A nanobody against the putative transcription factor YdeB

The target was YdeB, a putative transcription factor from Clostridium saccharobutylicum, possibly represented here by a single domain.

Target sequence: MFSIGDKVVYPMQGIGIVEKIEDKVFSGKNKEYIIIKIFSNNLEIMIPSDKISNSNLRMISDNSTLDDILSSLNNMNNNSESLSSKERYQYNANKFKSGSLKDSAEVVYDLMLMNKEKALNTSEKQLYNIAHKFLVDEVSLIKDITESEATNFLHLDLN

Starting nanobody, numbered sequentially along the chain: DVQLVESGGGLVQAGGSLRLSCAASGFTISNYNMYWGRQAPGKGREWVSGILQEPDVTAYASSVKGRFTISRDNAKNTLYLQMNNLKPEDTALYYCVKLRSLVIASNDADDYNAYWGQGTQVTVSS

Co-folded model of the target and the binder:
């Protein structure tokens, strides 16, 4: 389903591009691999083609999907408010694992709200930083704007 | 108690090969993201190659792609790094890392989220 040149999101690892689709020989067997270059760190991730569905690898979203997601944040019920700090962290960390744009946006939003009530601890800040970075990167690509412009557009900073 | 013990380093001529091992105890290796890092004398730590919890999904720094292969043997609870076509710039202390972090390819797992081995020295002569 993916082609060379497709801009993709690998859950938890970042935004990248399908660089190659190639066969590798494994003990006399040919196995097709998709090679993704992650923009932020230039790492190459190699995924067996038959394992793609387990990875939640996806194309970057379109504008209408992004706009719908961001509009829904204003109406989001914060189901995590009743959780202890440790439980709320785990809830958001598990949610981030899905790799969906909606879940990532909701995680960033929830962590921002948590920070307004009480400064985030080290683990929470780390989760916020990576989730926010990936969200900014995807928005930047969707809207063809700079990272700074995407950050300002989202208005999900901890300050 | 979590322990990571690297072995297989040594002196090798350029173009040669080495296979590093990281024997893990105190945890099941397949349940965690893990990576090999290296540190050359007088330089910062460099991320080299990682393996995700998901089988057969691996990642490589551009400097080693095509030359290095990461793998694990779950029965032996051991992580491997096969290093081929070695170059003098590959000279470094190599160490394996158990991550608690969701991200395999972060700039560096800080001590809060990671356990580190002591490392094995690889020296590549020209």
């Amino acid at each position: 389903m993916f082609s060379i040149g497709d801009k993709v999101v690998y859950p938890m690892q970042g935004i990248g591009i399908v660089e190659k689709i190639e066969d590798k020989v494994f003990s006399g067997k040919n196995k097709e691999y998709i090679i993704i270059k992650i923009f932020s760190n230039n790492l190459e991730i190699m995924i067996p083609s038959d394992k793609i569905s387990n990875s939640n690898l996806r194309m970057i979203s379109d504008n209408s999907t992004l706009d719908d997601i961001l509009s829904s944040l204003n109406n989001m019920n914060n189901n995590s408010e009743s959780l202890s700090s440790k439980e709320r962290y785990q809830y958001n960390a598990n949610k981030f694992k899905s790799g969906s744009l909606k879940d990532s946006a909701e995680v960033v939003y929830d962590l921002m709200l948590m920070n307004k009530e009480k400064a985030l601890n080290t683990s929470e800040k780390q989760l916020y930083n990576i989730a926010h970075k990936f969200l900014v990167d995807e928005v930047s690509l969707i809207k063809d704007i700079t990272e700074s412009e995407a950050t300002n557009f989202l208005h999900l900073d901890l300050n | 108690d979590v322990q990571l013990v690297e072995s297989g380093g040594g002196l090798v001529q350029a173009g040669g090969s080495l296979r590093l091992s990281c024997a893990a105890s105190g945890f099941t290796i397949s349940n965690y993201n893990m990576y090999w890092g290296r540190q050359a004398p007088g330089k910062g730590r460099e991320w080299v190659s990682g393996i995700l919890q998901e089988p057969d999904v691996t990642a490589y720094a551009s400097s080693v792609k095509g030359r290095f292969t990461i793998s694990r043997d779950n029965a032996k609870n051991t992580l491997y790094l096969q290093m081929n076509n070695l170059k003098p710039e590959d000279t470094a202390l190599y160490y394996c890392v158990k991550l608690r972090s969701l991200v395999i390819a972060s700039n560096d797992a800080d001590d809060y989220n990671a356990y580190w081995g002591q490392g094995t020295q690889v020296t590549v002569s020209s």

All structures and effects on binding described here were computational predictions, and none was measured.

When the mutation A59→L was applied to the starting design, which served as the first template, the nanobody's predicted hold on the target weakened greatly. A59, in CDR2, had rested against target I45, and its neighbours T58 and Y60 formed backbone hydrogen bonds with target M46 and E44. With leucine, the complex could not be modelled reliably. Backbone pairing holds two chains close together, so there was probably room for a methyl group here but not for a long, branched side chain.

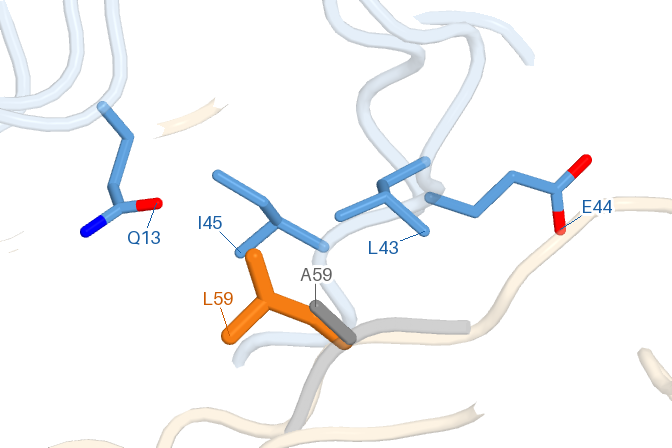
Binder mutation A59→L near target Q13, L43, E44 and I45, with the old side chain in gray, the new one in orange and target residues in blue. Only one of the repeated predictions is pictured each time, with dashes for its possible hydrogen bonds; some don't hold up in repeat predictions, and the text doesn't count them.

Y112→T, in CDR3, is best thought of as a neutral mutation for predicted binding. The tyrosine had only grazed target S123, and the threonine made no consistent contact. The aromatic ring evidently contributed little in this design, and the template stayed as it was.

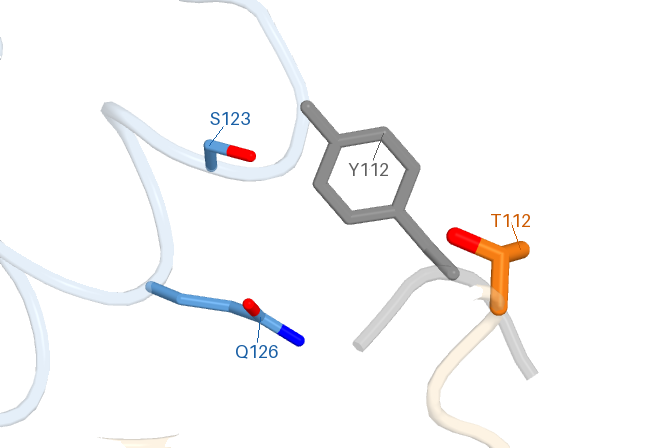
Binder mutation Y112→T, with target S123 and Q126.

Following D56→Y, computed affinity fell far below that of the template. D56, in CDR2, had formed a salt bridge with target K31 and lain against target P48. The tyrosine design had no dependable binding geometry. It had lost a charge and gained a large ring at once, and this result could not separate the two effects.

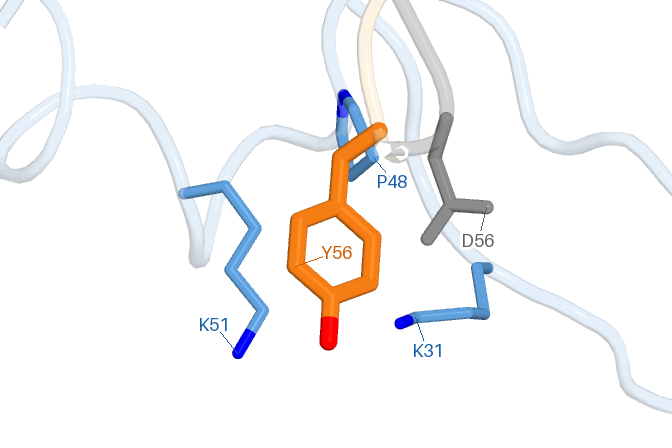
Binder mutation D56→Y, with target K31, P48 and K51.

The D56→E design was classed as lowering predicted affinity, though less severely. Glutamate kept the negative charge but carried it one methylene farther out. It settled against target F26, and the contacts with K31 and P48 disappeared. Charge alone was therefore not enough to reproduce the aspartate's fit, and the template kept D56.

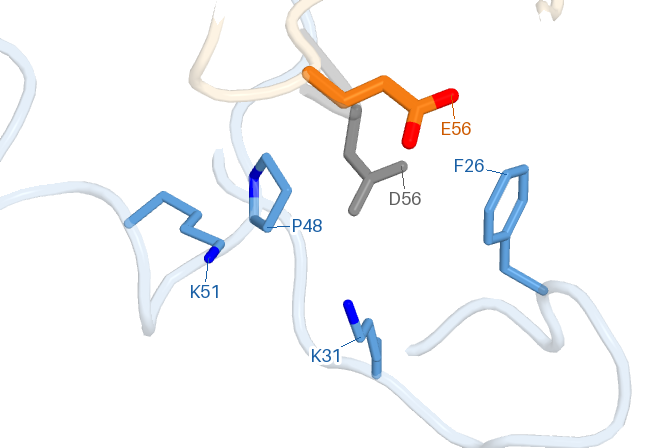
Binder mutation D56→E, with target F26, K31, P48 and K51.

With L102→R in place, the modelled association became much weaker. L102, in CDR3, had nestled among target M12 and the helical residues A93, F96 and K97, while making a backbone hydrogen bond to target Q13. No credible complex emerged for the arginine design. A likely reason was the cost of burying a charged group in a largely nonpolar site, particularly beside a lysine of the same charge.

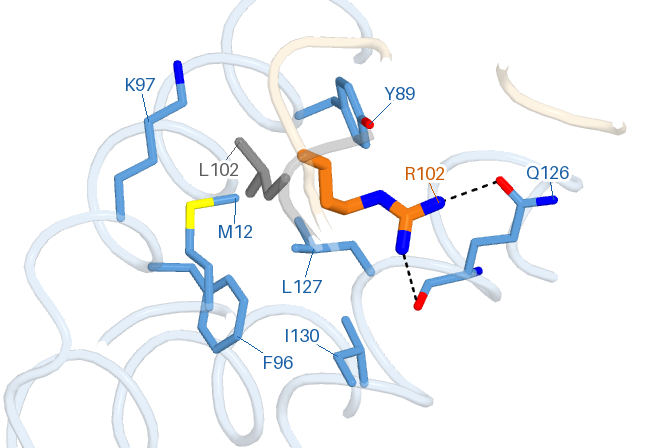
Binder mutation L102→R, with target M12, Y89, F96, K97, Q126, L127 and I130.

D56→S amounted to a large downgrade in predicted binding. Serine is small and polar, but it could not replace the ionic pairing with target K31, and the nanobody's placement became uncertain. Since serine is smaller than aspartate, excess bulk could not account for every loss at this position.

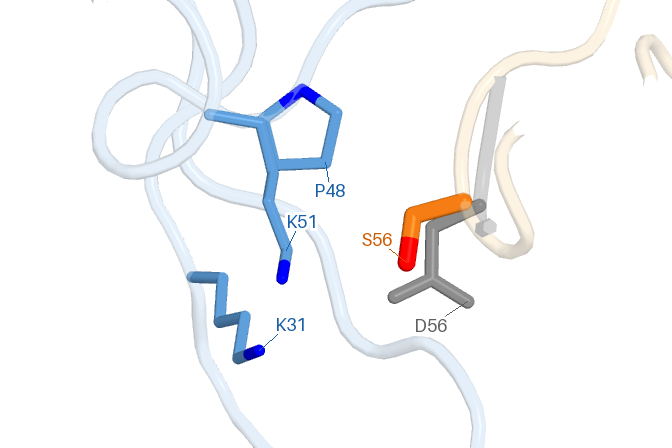
Binder mutation D56→S, with target K31, P48 and K51.

Expected affinity after E54→I dropped steeply relative to the template. The nanobody's E54, in CDR2, had made only glancing contact with the target's N54, yet the isoleucine design gave no trustworthy arrangement of the two proteins. So light a contact did not explain the loss. Isoleucine branches right next to the backbone, and one possibility was that this disturbed the shape of the loop.

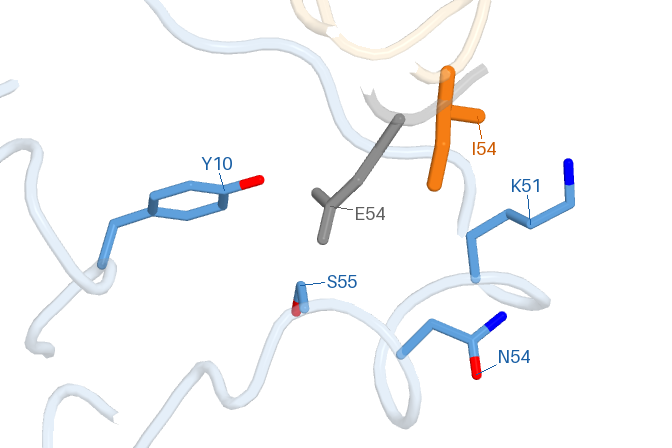
Binder mutation E54→I, with the variant laid onto the earlier design's pose beside target Y10, K51, N54 and S55.

The A105→G design was predicted to be strongly affinity-lowering. The methyl group of A105, in CDR3, had leaned on L43 in a target loop, and without it no well-defined complex was obtained. Glycine both removed a small hydrophobic contact and gave the backbone more freedom, and either change could have unsettled this part of CDR3.

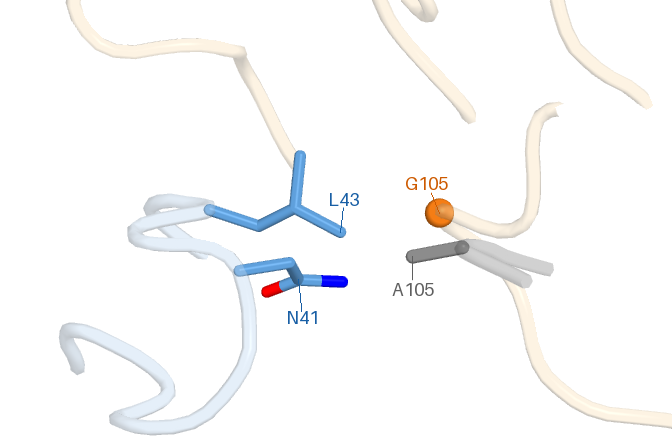
Binder mutation A105→G, with target N41 and L43.

When D56→T was introduced, computed binding weakened sharply. Like serine, threonine offered a hydroxyl in place of the carboxylate that had paired with target K31, and again the bound position was unresolved. Its extra methyl group, which might have served as a contact for target P48, brought no apparent compensation. The starting design remained the template.

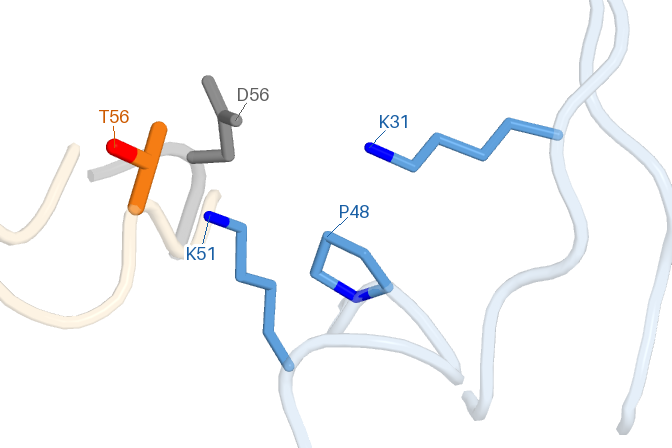
Binder mutation D56→T, with target K31, P48 and K51.

The combination of E54→L, Y112→D and N113→G represented a major downgrade in modelled binding. All three binder positions had been peripheral: E54 brushed target N54, Y112 brushed target S123, and N113, in CDR3, had no regular partner. The design could not be placed on the target with confidence. The old contacts offered no explanation, and the loss could not be assigned to any one mutation.

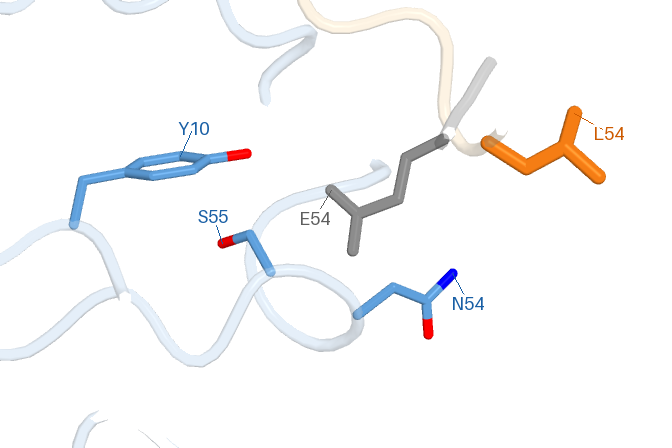
Binder mutation E54→L, with the variant laid onto the earlier design's pose beside target Y10, N54 and S55.

After P55→T, L102→I and I104→F were made together, predicted affinity decreased greatly against the template. P55, in CDR2, had just reached target K51. L102 had occupied the site around target M12, and I104, also in CDR3, had lain against target Q13 and made a backbone hydrogen bond to it. No reliable complex was found. Both CDR3 mutations preserved hydrophobic character while changing shape, and the loss of proline may have loosened CDR2, but their separate effects were unknown.

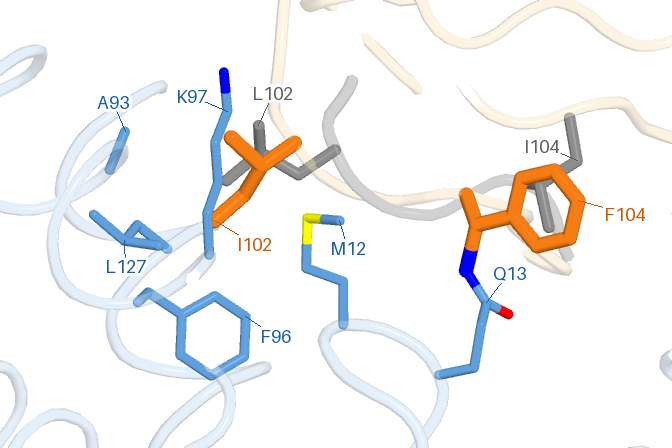
Binder mutations L102→I and I104→F, with target M12, Q13, A93, F96, K97 and L127.

The D56→G design was classed as enhancing predicted affinity, and it became the new template. Glycine gave up the salt bridge with target K31 and only skimmed target Y33, M46 and P48. Elsewhere, framework residue K65 lost its salt bridge with target E19, and L102 lost contact with target F96. These changes did not explain the gain, although they showed that the K31 bridge was dispensable. Glycine can adopt backbone conformations that are strained for most residues, and aspartate tolerates some of them better than tyrosine, glutamate, serine or threonine does. A CDR2 turn needing such a conformation would fit the whole series, but this remained an inference.

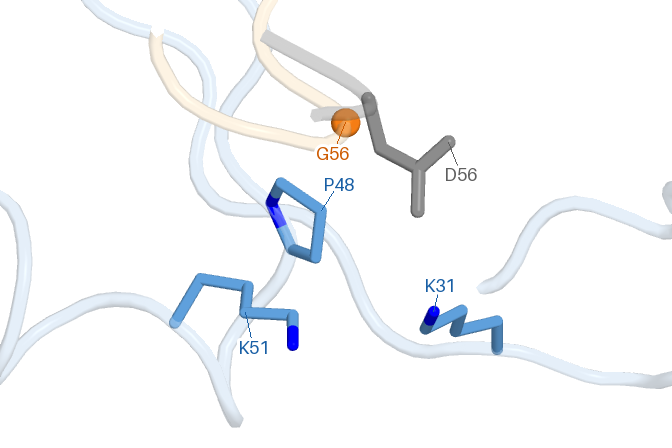
Binder mutation D56→G, with target K31, P48 and K51.

When E54→L, P55→E and L102→F were applied to the G56 template, the predicted interaction strengthened, and all three were carried forward. In that template, binder E54 had lightly touched target Y10 and M12, whereas L54 lay against the helical target residues K51, N54 and S55. The marginal contact of P55 with target K51 became a salt bridge from E55. L102 had contacted target M12 and K97, with a backbone hydrogen bond to Q13. F102 no longer showed that bond but reached target M12, A93, F96, K97 and L127, which suggested that a broad ring filled the nonpolar site more completely.

Each change was chemically plausible, but none was isolated. E54→L had also been part of a much poorer design, and E54→I had fared badly alone, so hydrophobicity at this position was no general benefit. The leucine's value may have depended on the new neighbours E55 and G56.

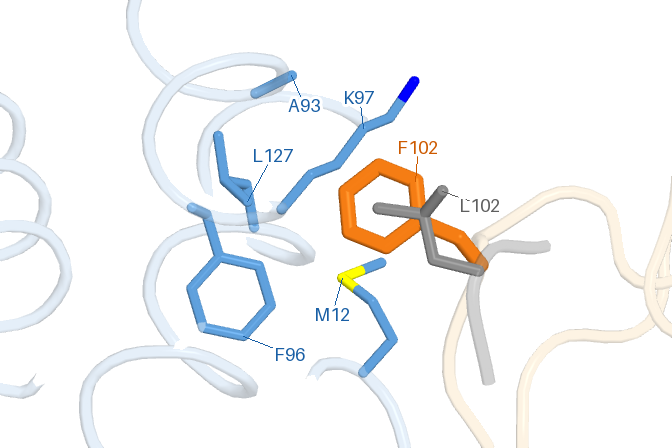
Binder mutation L102→F, with target M12, A93, F96, K97 and L127.

Taken together, L52→F, E55→W and Y112→K were a severe downgrade in expected binding, and the template was retained. L52, in CDR2, had fitted among target Y10, Q13 and I45, E55 had paired with target K51, and Y112 had by now come to rest on target Q126. The new design had no convincing bound arrangement. Phenylalanine may have crowded the space at 52, tryptophan could not keep the salt bridge, and lysine added a positive charge to CDR3. Any of these could have contributed.

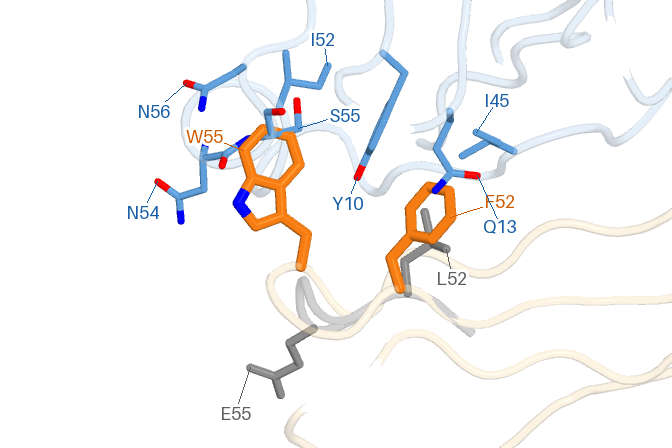
Binder mutations L52→F and E55→W, with the variant laid onto the earlier design's pose beside target Y10, Q13, I45, I52, N54, S55 and N56.

Following Y112→E, computed affinity increased over that of the template, and the mutation was kept. The tyrosine's contact with target Q126 was lost, and the glutamate found no lasting partner. The gains appeared nearby: binder I104 came against target I130 and F134, and binder N113 formed a hydrogen bond with target Q126. The benefit was probably indirect, with CDR3 settling differently against the target's helical surface. Removing the ring was not always sufficient, since threonine had been neutral in the starting design, so either the glutamate itself or the intervening mutations seemed to matter.

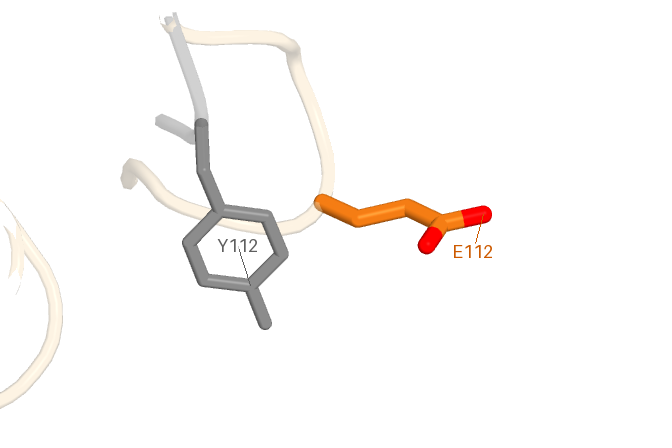
Binder mutation Y112→E, with the old binder laid onto the new pose and no target residue close enough to be drawn.

This design was the best overall, carrying E54→L, P55→E, D56→G, L102→F and Y112→E. It was predicted to bind far better than the starting nanobody, and its interface was modelled with confidence.

Final sequence: DVQLVESGGGLVQAGGSLRLSCAASGFTISNYNMYWGRQAPGKGREWVSGILQLEGVTAYASSVKGRFTISRDNAKNTLYLQMNNLKPEDTALYYCVKLRSFVIASNDADDENAYWGQGTQVTVSS

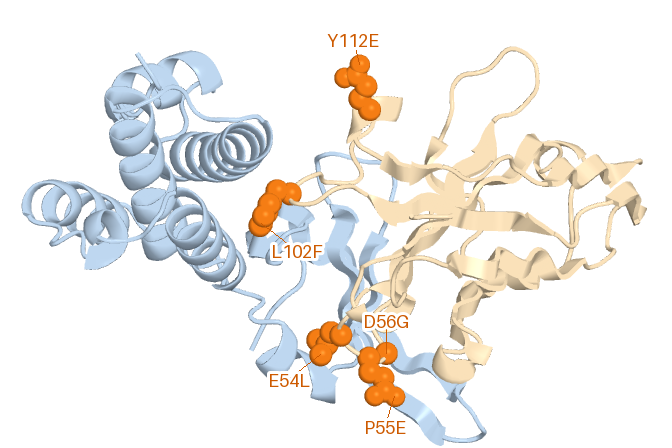
The whole final complex, with the target in pale blue, the binder in pale orange and side chains that differ from the start as orange spheres.

The predictions favored a binder that engaged two main regions of YdeB. One was the strand bearing target E44, I45 and M46, together with the adjoining L43. Binder T58 and Y60 paired with it through their backbones, K65 formed salt bridges with target E44 and nearby E22, and a small alanine at 59 fitted against L43 and I45. Binder Y35 and W47 also covered L43, while the aliphatic L52 and V57 met target Y10. The other region was the largely nonpolar surface of target M12, A93, F96, L127, I130 and F134, bordered by K97. It accommodated an aromatic residue at binder position 102 and isoleucine at 104. Hydrogen bonds from binder Y35, A105, N107 and N113 to target Q13, N41, S40 and Q126, respectively, lined these regions.

Around this core, the predictions favored glycine at binder position 56, alanine over glycine at 105, and glutamate over tyrosine at 112. L54 and E55 were supported only as a set with F102, and the E55 bridge to target K51 was not evident in the final model. The changes to avoid were added bulk at 59, a positive charge at 102, isoleucine alone at 54, and tyrosine, glutamate, serine or threonine at 56. Close nonpolar fit and suitable loop geometry appeared to count for more than preserving every salt bridge.